# Side-chain changes in a minibinder against a plant kinase domain

A tryptophan marked one edge of a largely helical, hydrophobic site on the target, a protein kinase domain-containing protein from Rubroshorea leprosula. The binder was a three-helix design of 73 residues. All structures and binding effects, however plausible, were computed rather than measured.

Target sequence: MNYEYIDPIKRAQLYWERRYGIILGIVRGLLYLHENSRLRIIHRDLKASNILLDEDMNAKIADFGMARLFGRDETQGNTSRIVGTYGYMAPEYVVRGQFSVKSDVFSFGVLLLEIVSGRRNSWFQNEDVEDLLSCVSLKI

Starting binder: DDDDDDDDDEEIKKALKQFKKALKKLKKSSKGGGGLVKKVLQVLSIIENFFKNYQNDSVSDISTLREIVRILE

Backbone model:
């Protein structure tokens, strides 16, 4: 990758194209997990470190160790053992152990803000925007 | 029990307020951006609406994801 002497306008567009592709890959993956006609998969631990980028910068959802399978008529699961990642968990999951498509979409919303705001993580760059995530994530 | 519920609601409201502030800031910094930025801002608005209505059933979770895919594809 050659960053030298790239026009500032071109550089900004390259960053947005990258973010755009990552967001699209994540939301496509999540929609696939939730719309599966035979079994619906609830990930329960959607976060930046569980998004893998291939050589073409296509995003894939990974780490299904906490995932649960729903039949078609199931809309909510409950657990007395709360596992997941502080800062991404939906409030009803933290408080009552309720997980669902909705709680996965909550986690996606936090992740989306992280990507769009330019918060750095292990696969972007080391840049700190913790105030945003602290306000959303830490109080749950 | 009621106190716990009230505290949870206030924390959710606080989190949503910070999301709205972040969205406004991103919209300002993205003013004049290309077509991709406009699509991402639309997605942010969809997610903002999801968070505004999180505690009621007026917004379908799967329909939210479908709309986002439709915009970005």
């Amino acid at each position: 990758m050659n960053y030298e002497y790239i026009d500032p306008i071109k550089r900004a567009q390259l960053y947005w194209e990258r973010r755009y592709g990552i967001i699209l890959g994540i939301v496509r993956g999540l929609l696939y997990l939730h719309e599966n006609s035979r079994l619906r998969i609830i990930h329960r631990d959607l976060k930046a470190s569980n998004i893998l980028l291939d050589e073409d910068m296509n995003a894939k959802i990974a780490d299904f160790g906490m995932a649960r399978l729903f039949g078609r008529d199931e809309t909510q699961g409950n657990t007395s053992r709360i596992v997941g990642t502080y800062g991404y968990m939906a409030p009803e999951y933290v408080v009552r152990g309720q997980f669902s498509v909705k709680s996965d979409v909550f986690s996606f919303g936090v992740l989306l803000l992280e990507i769009v705001s330019g918060r750095r993580n292990s696969w972007f760059q080391n840049e700190d925007v913790e105030d945003l995530l602290s306000c959303v994530s830490l109080k749950i | 029990d009621d106190d716990d519920d009230d505290d949870d609601d206030e924390e959710i409201k606080k989190a949503l307020k910070q999301f709205k502030k972040a969205l406004k800031k991103l919209k300002k910094s993205s003013k004049g951006g290309g077509g991709l930025v406009k699509k991402v801002l639309q997605v942010l608005s969809i997610i903002e609406n999801f968070f505004k209505n999180y505690q009621n059933d007026s917004v379908s979770d799967i329909s939210t994801l479908r709309e986002i895919v439709r915009i970005l594809e």

Each step changed the reference, meaning the best design so far, and only improvements were carried forward. Binder residues are spelled out, and target residues take three-letter names.

## 1. Lysine 39 to glutamate

Lysine 39, in binder helix 2, rested on the target's Tyr20. In silico, the glutamate variant's affinity was on par with the reference. Glutamate kept that contact, suggesting that the charge mattered little here.

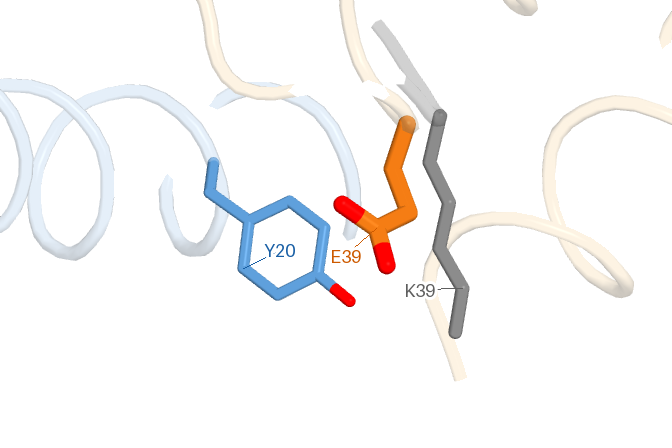
Lysine 39 (gray) to glutamate (orange), beside the target's Tyr20 (blue). Each close-up shows one of several predicted models, with close polar atoms joined by dashes; some don't hold up in repeat predictions, and the text doesn't count them.

## 2. Isoleucine 12 to phenylalanine

Isoleucine 12, in helix 1, touched Pro91. Phenylalanine had a neutral influence on predicted binding. Its ring met Phe106 instead, apparently trading one hydrophobic contact for another.

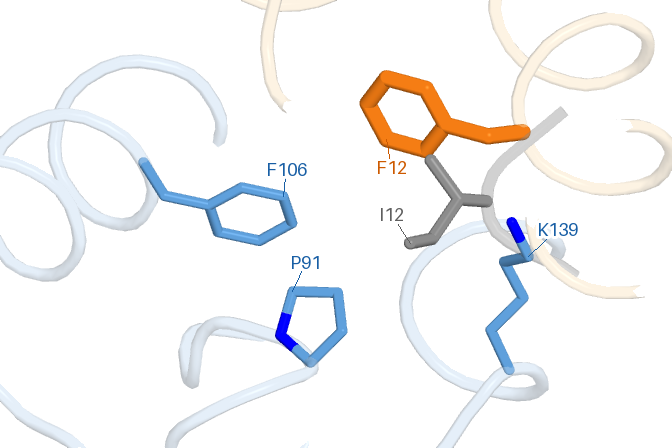
Isoleucine 12 to phenylalanine, with Pro91 and Phe106.

## 3. Isoleucine 68 to tyrosine

Isoleucine 68, in helix 3, lay against Val27. The binder with tyrosine was expected to bind far less avidly than the reference. The ring kept Val27 and reached Phe108, but leucine 65 lost Val27 and leucine 72 lost Ile23. Its bulk probably disturbed the neighboring packing.

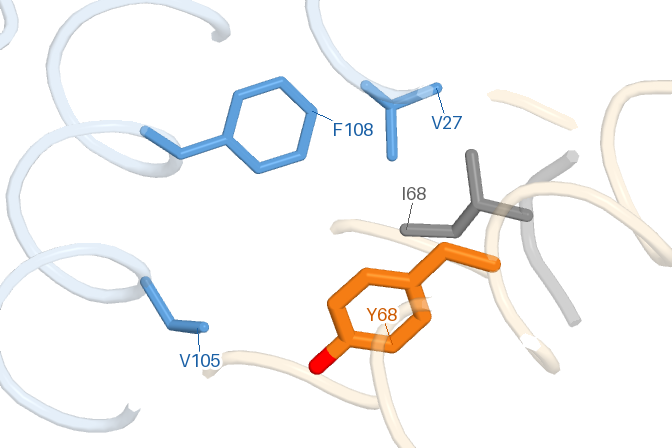
Isoleucine 68 to tyrosine, with Val27 and Phe108.

## 4. Leucine 26 to glutamine, valine 43 to isoleucine, aspartate 61 to tyrosine, leucine 65 to histidine

Leucine 26 contacted Val116 and Ser117, and valine 43 met Leu112. Aspartate 61 touched Val101 and Lys102, while leucine 65 sat among Val27, Leu30, Leu31 and Val105. The changes yielded a binder predicted to grip far less firmly. No reliable pose emerged. Polar groups on hydrophobic surfaces may have contributed, but no single change could be blamed.

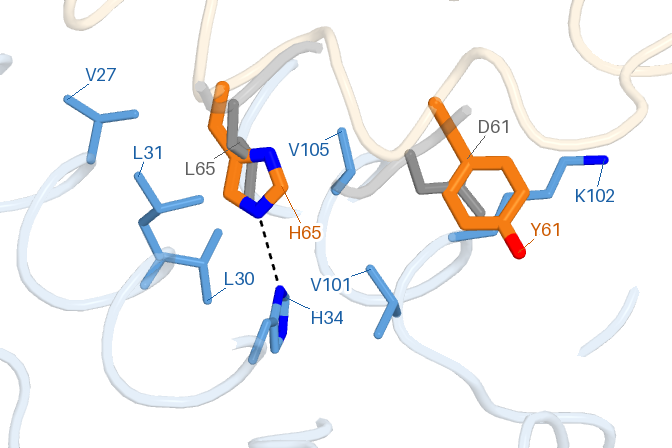
Leucine 65 to histidine and aspartate 61 to tyrosine, with Leu31, Lys102 and Val105.

## 5. Phenylalanine 51 to isoleucine, tyrosine 54 to phenylalanine

Phenylalanine 51, in helix 2, covered Phe106 and Gly109. Tyrosine 54, in the following loop, touched Pro91, Glu92, Lys102 and Phe106. The variant's computed affinity matched the reference. Isoleucine kept Phe106, and the new phenylalanine kept Glu92 and Lys102 without the former hydrogen bonds, which therefore seemed dispensable.

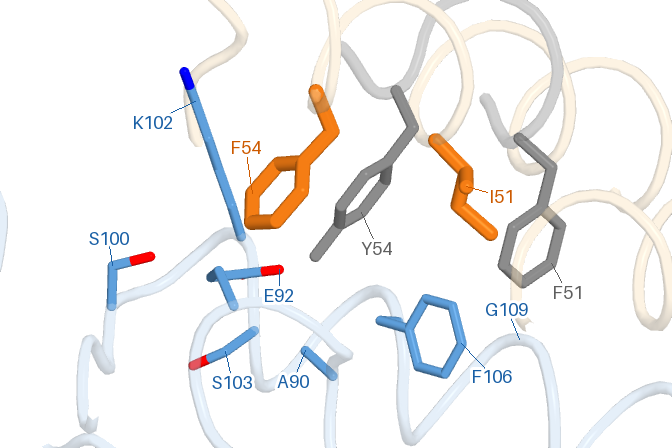
Tyrosine 54 to phenylalanine and phenylalanine 51 to isoleucine, with Glu92, Lys102 and Phe106.

## 6. Valine 40 to isoleucine

Valine 40, in helix 2, contacted Trp16 and Val116. Isoleucine favored predicted binding and was carried forward. It lay against Trp16 and Tyr20, where its extra carbon probably filled space beside the aromatic rings.

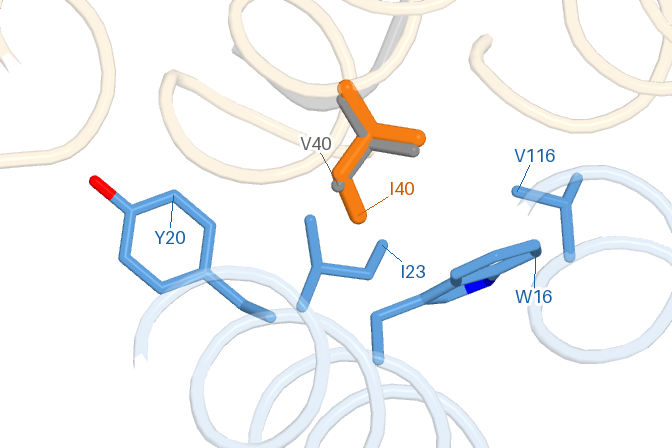
Valine 40 to isoleucine, with Trp16, Tyr20, Ile23 and Val116.

## 7. Phenylalanine 19 to leucine, phenylalanine 51 to proline

Phenylalanine 19, in helix 1, covered Gly109, Leu112 and Leu113, and phenylalanine 51 met Phe106 and Gly109. The variant was expected to bind much less avidly than the reference. It could not be placed with confidence. Proline may have disrupted helix 2, although the loss of the ring at 19 was not tested separately.

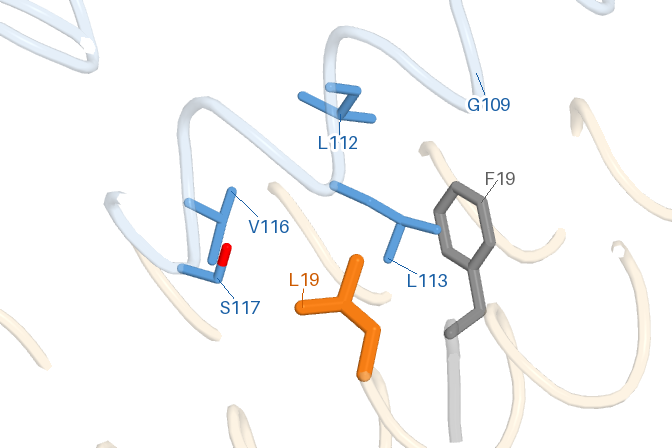
Phenylalanine 19 to leucine, overlaid on the earlier pose, with Gly109, Leu112 and Leu113.

## 8. Leucine 44 to phenylalanine, glutamine 55 to aspartate, leucine 65 to tyrosine, valine 69 to tyrosine

Leucine 44 touched Leu112 and Val116, and glutamine 55 grazed Lys102. Leucine 65 occupied the patch around Leu31, and valine 69 met Val27 and Arg28. The resulting binder gripped less firmly in the model. The rings reached further residues, and tyrosine 65 hydrogen-bonded to the Val105 backbone, but glutamate 73 lost its salt bridge to Arg28. Crowding may have outweighed the gains.

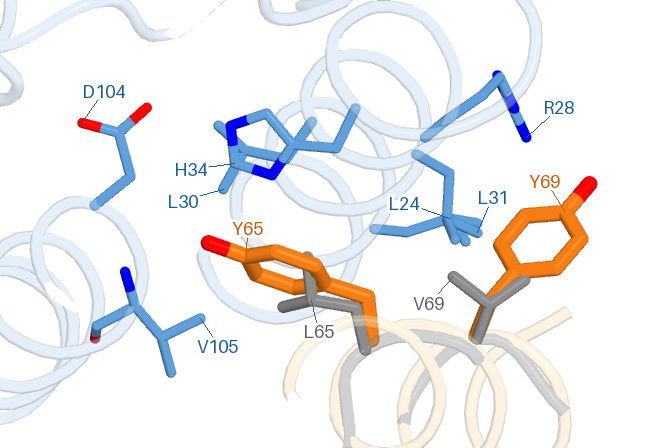
Leucine 65 and valine 69 to tyrosine, with Arg28, Leu31 and Val105.

## 9. Tyrosine 54 to aspartate, leucine 65 to alanine, isoleucine 71 to valine, glutamate 73 to serine

Tyrosine 54 hydrogen-bonded to Glu92, leucine 65 covered the Leu31 patch, isoleucine 71 brushed Tyr20, and glutamate 73 paired with Arg28. In silico, affinity declined sharply relative to the reference. The pose was too uncertain to assign contacts. Lost packing and a negative charge near Glu92 were plausible causes.

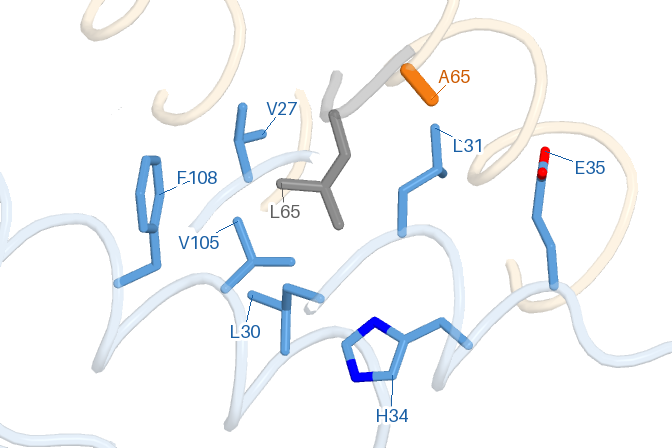
Leucine 65 to alanine, overlaid on the earlier pose, with Val27, Leu30, Leu31 and Val105.

## 10. Serine 29 to lysine, leucine 36 to proline

Serine 29 had no stable target contact, while leucine 36 touched Glu17 and Tyr20. The pair was neutral for predicted binding. Lysine grazed Trp16, and proline added Trp16 to the existing contacts. Proline was probably tolerated because it sat near the start of helix 2.

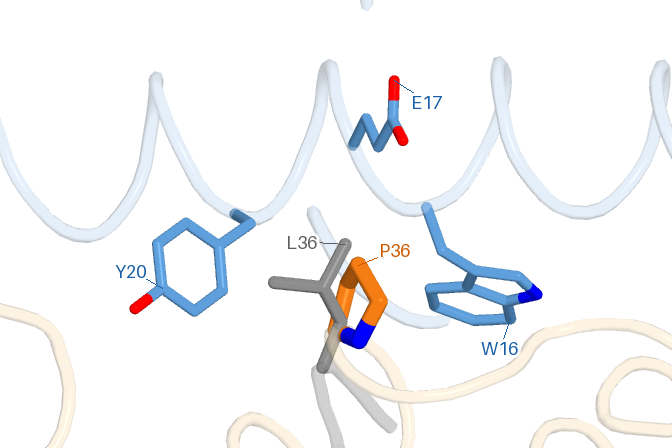
Leucine 36 to proline, with Trp16, Glu17 and Tyr20.

## 11. Aspartate 8 to methionine, leucine 36 to lysine, glutamine 42 to lysine, glutamine 55 to tyrosine

Aspartate 8, in helix 1, touched Pro91 and paired with Arg96, while leucine 36 met Glu17 and Tyr20. Glutamine 42 had no lasting contact, and glutamine 55 brushed Lys102. The variant was expected to bind more avidly and became the reference.

Methionine lay along Pro91, Glu92 and Arg96, and lysine 36 kept its predecessor's partners. Lysine 42 stayed free, tyrosine 55 grazed Pro91, and aspartate 61 gained a salt bridge to Lys102. Methionine packing or a positive charge near Glu17 may have helped, but neither was isolated.

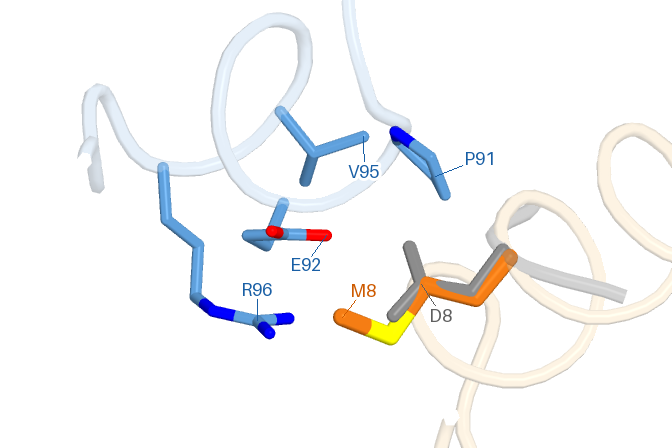
Aspartate 8 to methionine, with Pro91, Glu92, Val95 and Arg96.

## 12. Methionine 8 to tyrosine, leucine 72 to tryptophan

Methionine 8 touched Pro91, Glu92 and Arg96. Leucine 72, ending helix 3, met Tyr20, Ile23 and Leu24. The changes yielded a weaker predicted grip. Tyrosine made no stable contact, while tryptophan kept leucine's partners but lost a backbone hydrogen bond to Tyr20. Either ring may have fitted poorly.

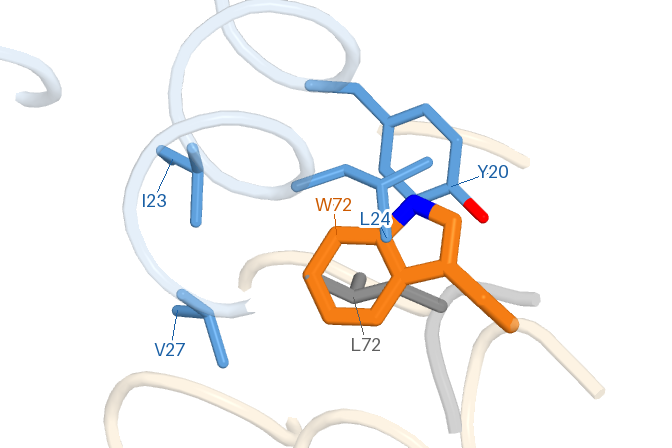
Leucine 72 to tryptophan, with Tyr20, Ile23 and Leu24.

## 13. Lysine 36 to asparagine, isoleucine 40 to tryptophan, phenylalanine 50 to leucine, arginine 66 to isoleucine

Lysine 36 touched Glu17 and Tyr20, and isoleucine 40 met Trp16, Tyr20 and Ile23. Phenylalanine 50 contacted Lys102, Val105 and Phe106, while arginine 66 paired with Glu35. Computed affinity declined relative to the reference. Asparagine only brushed Tyr20, leucine kept just Val105, and the Glu35 salt bridge disappeared. Tryptophan added Arg19 and Val116, and its bulk may have driven an accompanying shift in pose.

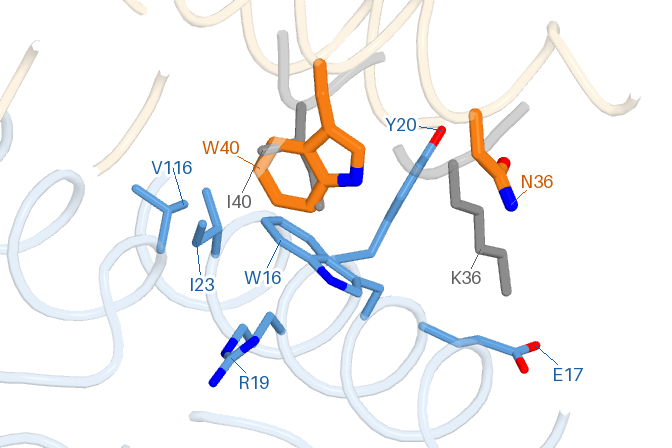
Isoleucine 40 to tryptophan and lysine 36 to asparagine, with Trp16, Glu17 and Tyr20.

## 14. Alanine 15 to glutamine, leucine 41 to isoleucine

Alanine 15, in helix 1, grazed Leu113, and leucine 41 had no persistent target contact. Together the changes favored modelled binding, and both were kept. Glutamine reached Phe106, as did glutamate 11, while isoleucine 41 stayed off the target. Better coverage of Phe106 was a plausible reason, though an indirect effect from position 41 remained possible.

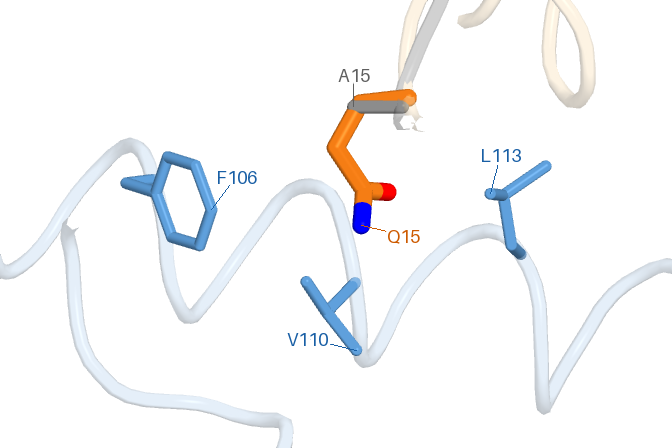
Alanine 15 to glutamine, with Phe106, Val110 and Leu113.

## 15. Aspartate 61 to serine, leucine 65 to threonine

Aspartate 61 touched Val101 and paired with Lys102, while leucine 65 met Val27, Leu30, Leu31 and Val105. The variant was expected to bind about as avidly as the reference. Serine lost the salt bridge and threonine kept only Leu31, so the contacts did not explain this tolerance.

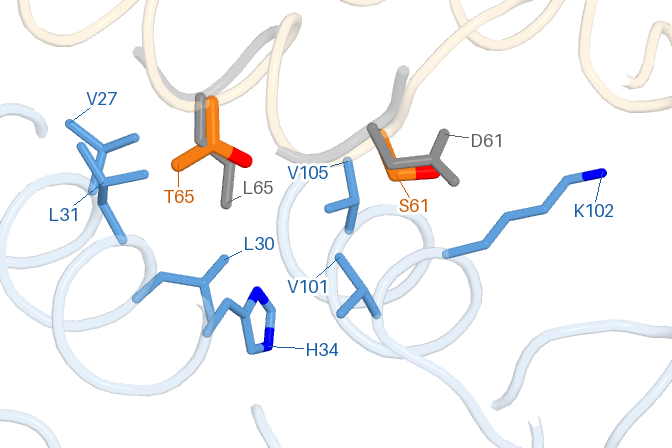
Leucine 65 to threonine and aspartate 61 to serine, with Leu31, Val101 and Lys102.

## 16. Isoleucine 47 to leucine

Isoleucine 47, in helix 2, rested on Phe108 and Leu112. Leucine yielded a binder predicted to grip about as firmly. It kept both contacts, suggesting that either branching pattern fitted.

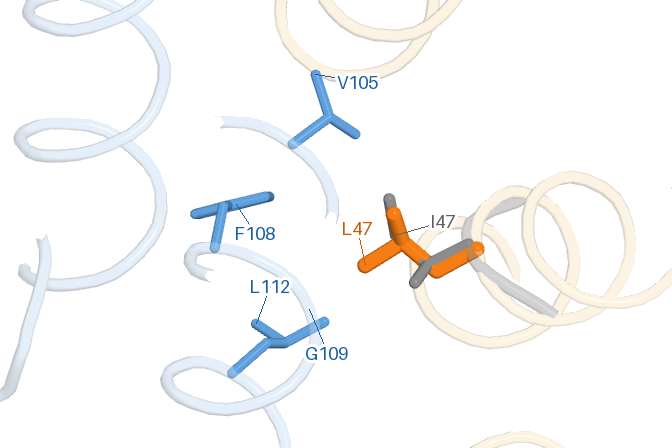
Isoleucine 47 to leucine, with Phe108 and Leu112.

## 17. Leucine 44 to aspartate, isoleucine 62 to threonine

Leucine 44, in helix 2, contacted Leu112 and Val116, and isoleucine 62 met His34, Glu35 and Val101. In silico, affinity fell far below the reference. Threonine kept its partners, but aspartate lost contact and the pose shifted. The cost of burying a charge at 44 was the likelier cause.

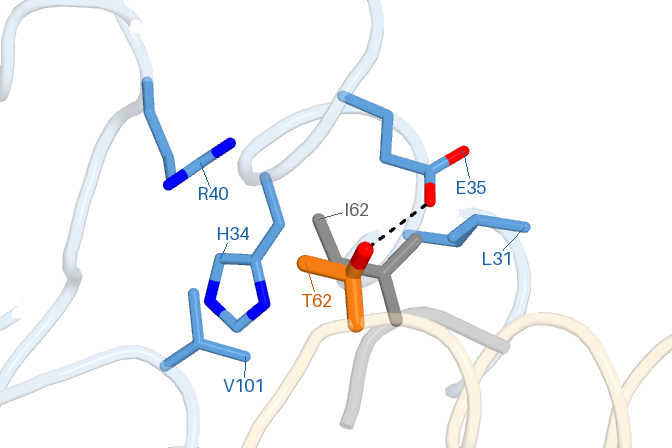
Isoleucine 62 to threonine, with His34, Glu35 and Val101.

## The resulting design and the target's preferences

The best design came from step 14 and was predicted to bind far better than the start. It carried aspartate 8 to methionine, alanine 15 to glutamine, leucine 36 to lysine, valine 40 to isoleucine, leucine 41 to isoleucine, glutamine 42 to lysine and glutamine 55 to tyrosine.

Final binder: DDDDDDDMDEEIKKQLKQFKKALKKLKKSSKGGGGKVKKIIKVLSIIENFFKNYYNDSVSDISTLREIVRILE

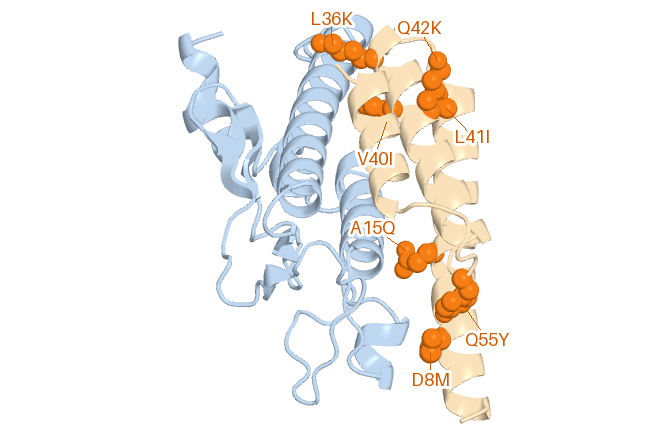
The final complex, with the target pale blue, the binder pale orange and changed side chains as orange spheres.

The predictions favored a hydrophobic face of closely fitted side chains. Isoleucine 40, against Trp16, Tyr20 and Ile23, was the only individually isolated gain. Aliphatic residues at 44 and 47 covered Phe108, Leu112 and Val116, and those at 68, 69 and 72 lined the target helix from Tyr20 to Leu31. Phenylalanines 19, 50 and 51 and a ring at 54 completed the core, although 51 tolerated isoleucine.

At the rim, favored combinations placed methionine 8 by Pro91, glutamine 15 by Phe106 and lysine 36 by Glu17, and retained salt bridges from arginine 66 to Glu35 and glutamate 73 to Arg28. Position 39 accepted a charge reversal, and 61 and 65 accepted small polar residues.

The predictions disfavored tyrosine at 68. With less certainty, because these changes came in groups, they also disfavored aspartate at 44 or 54, proline at 51, and large rings at 8, 40, 65, 69 or 72.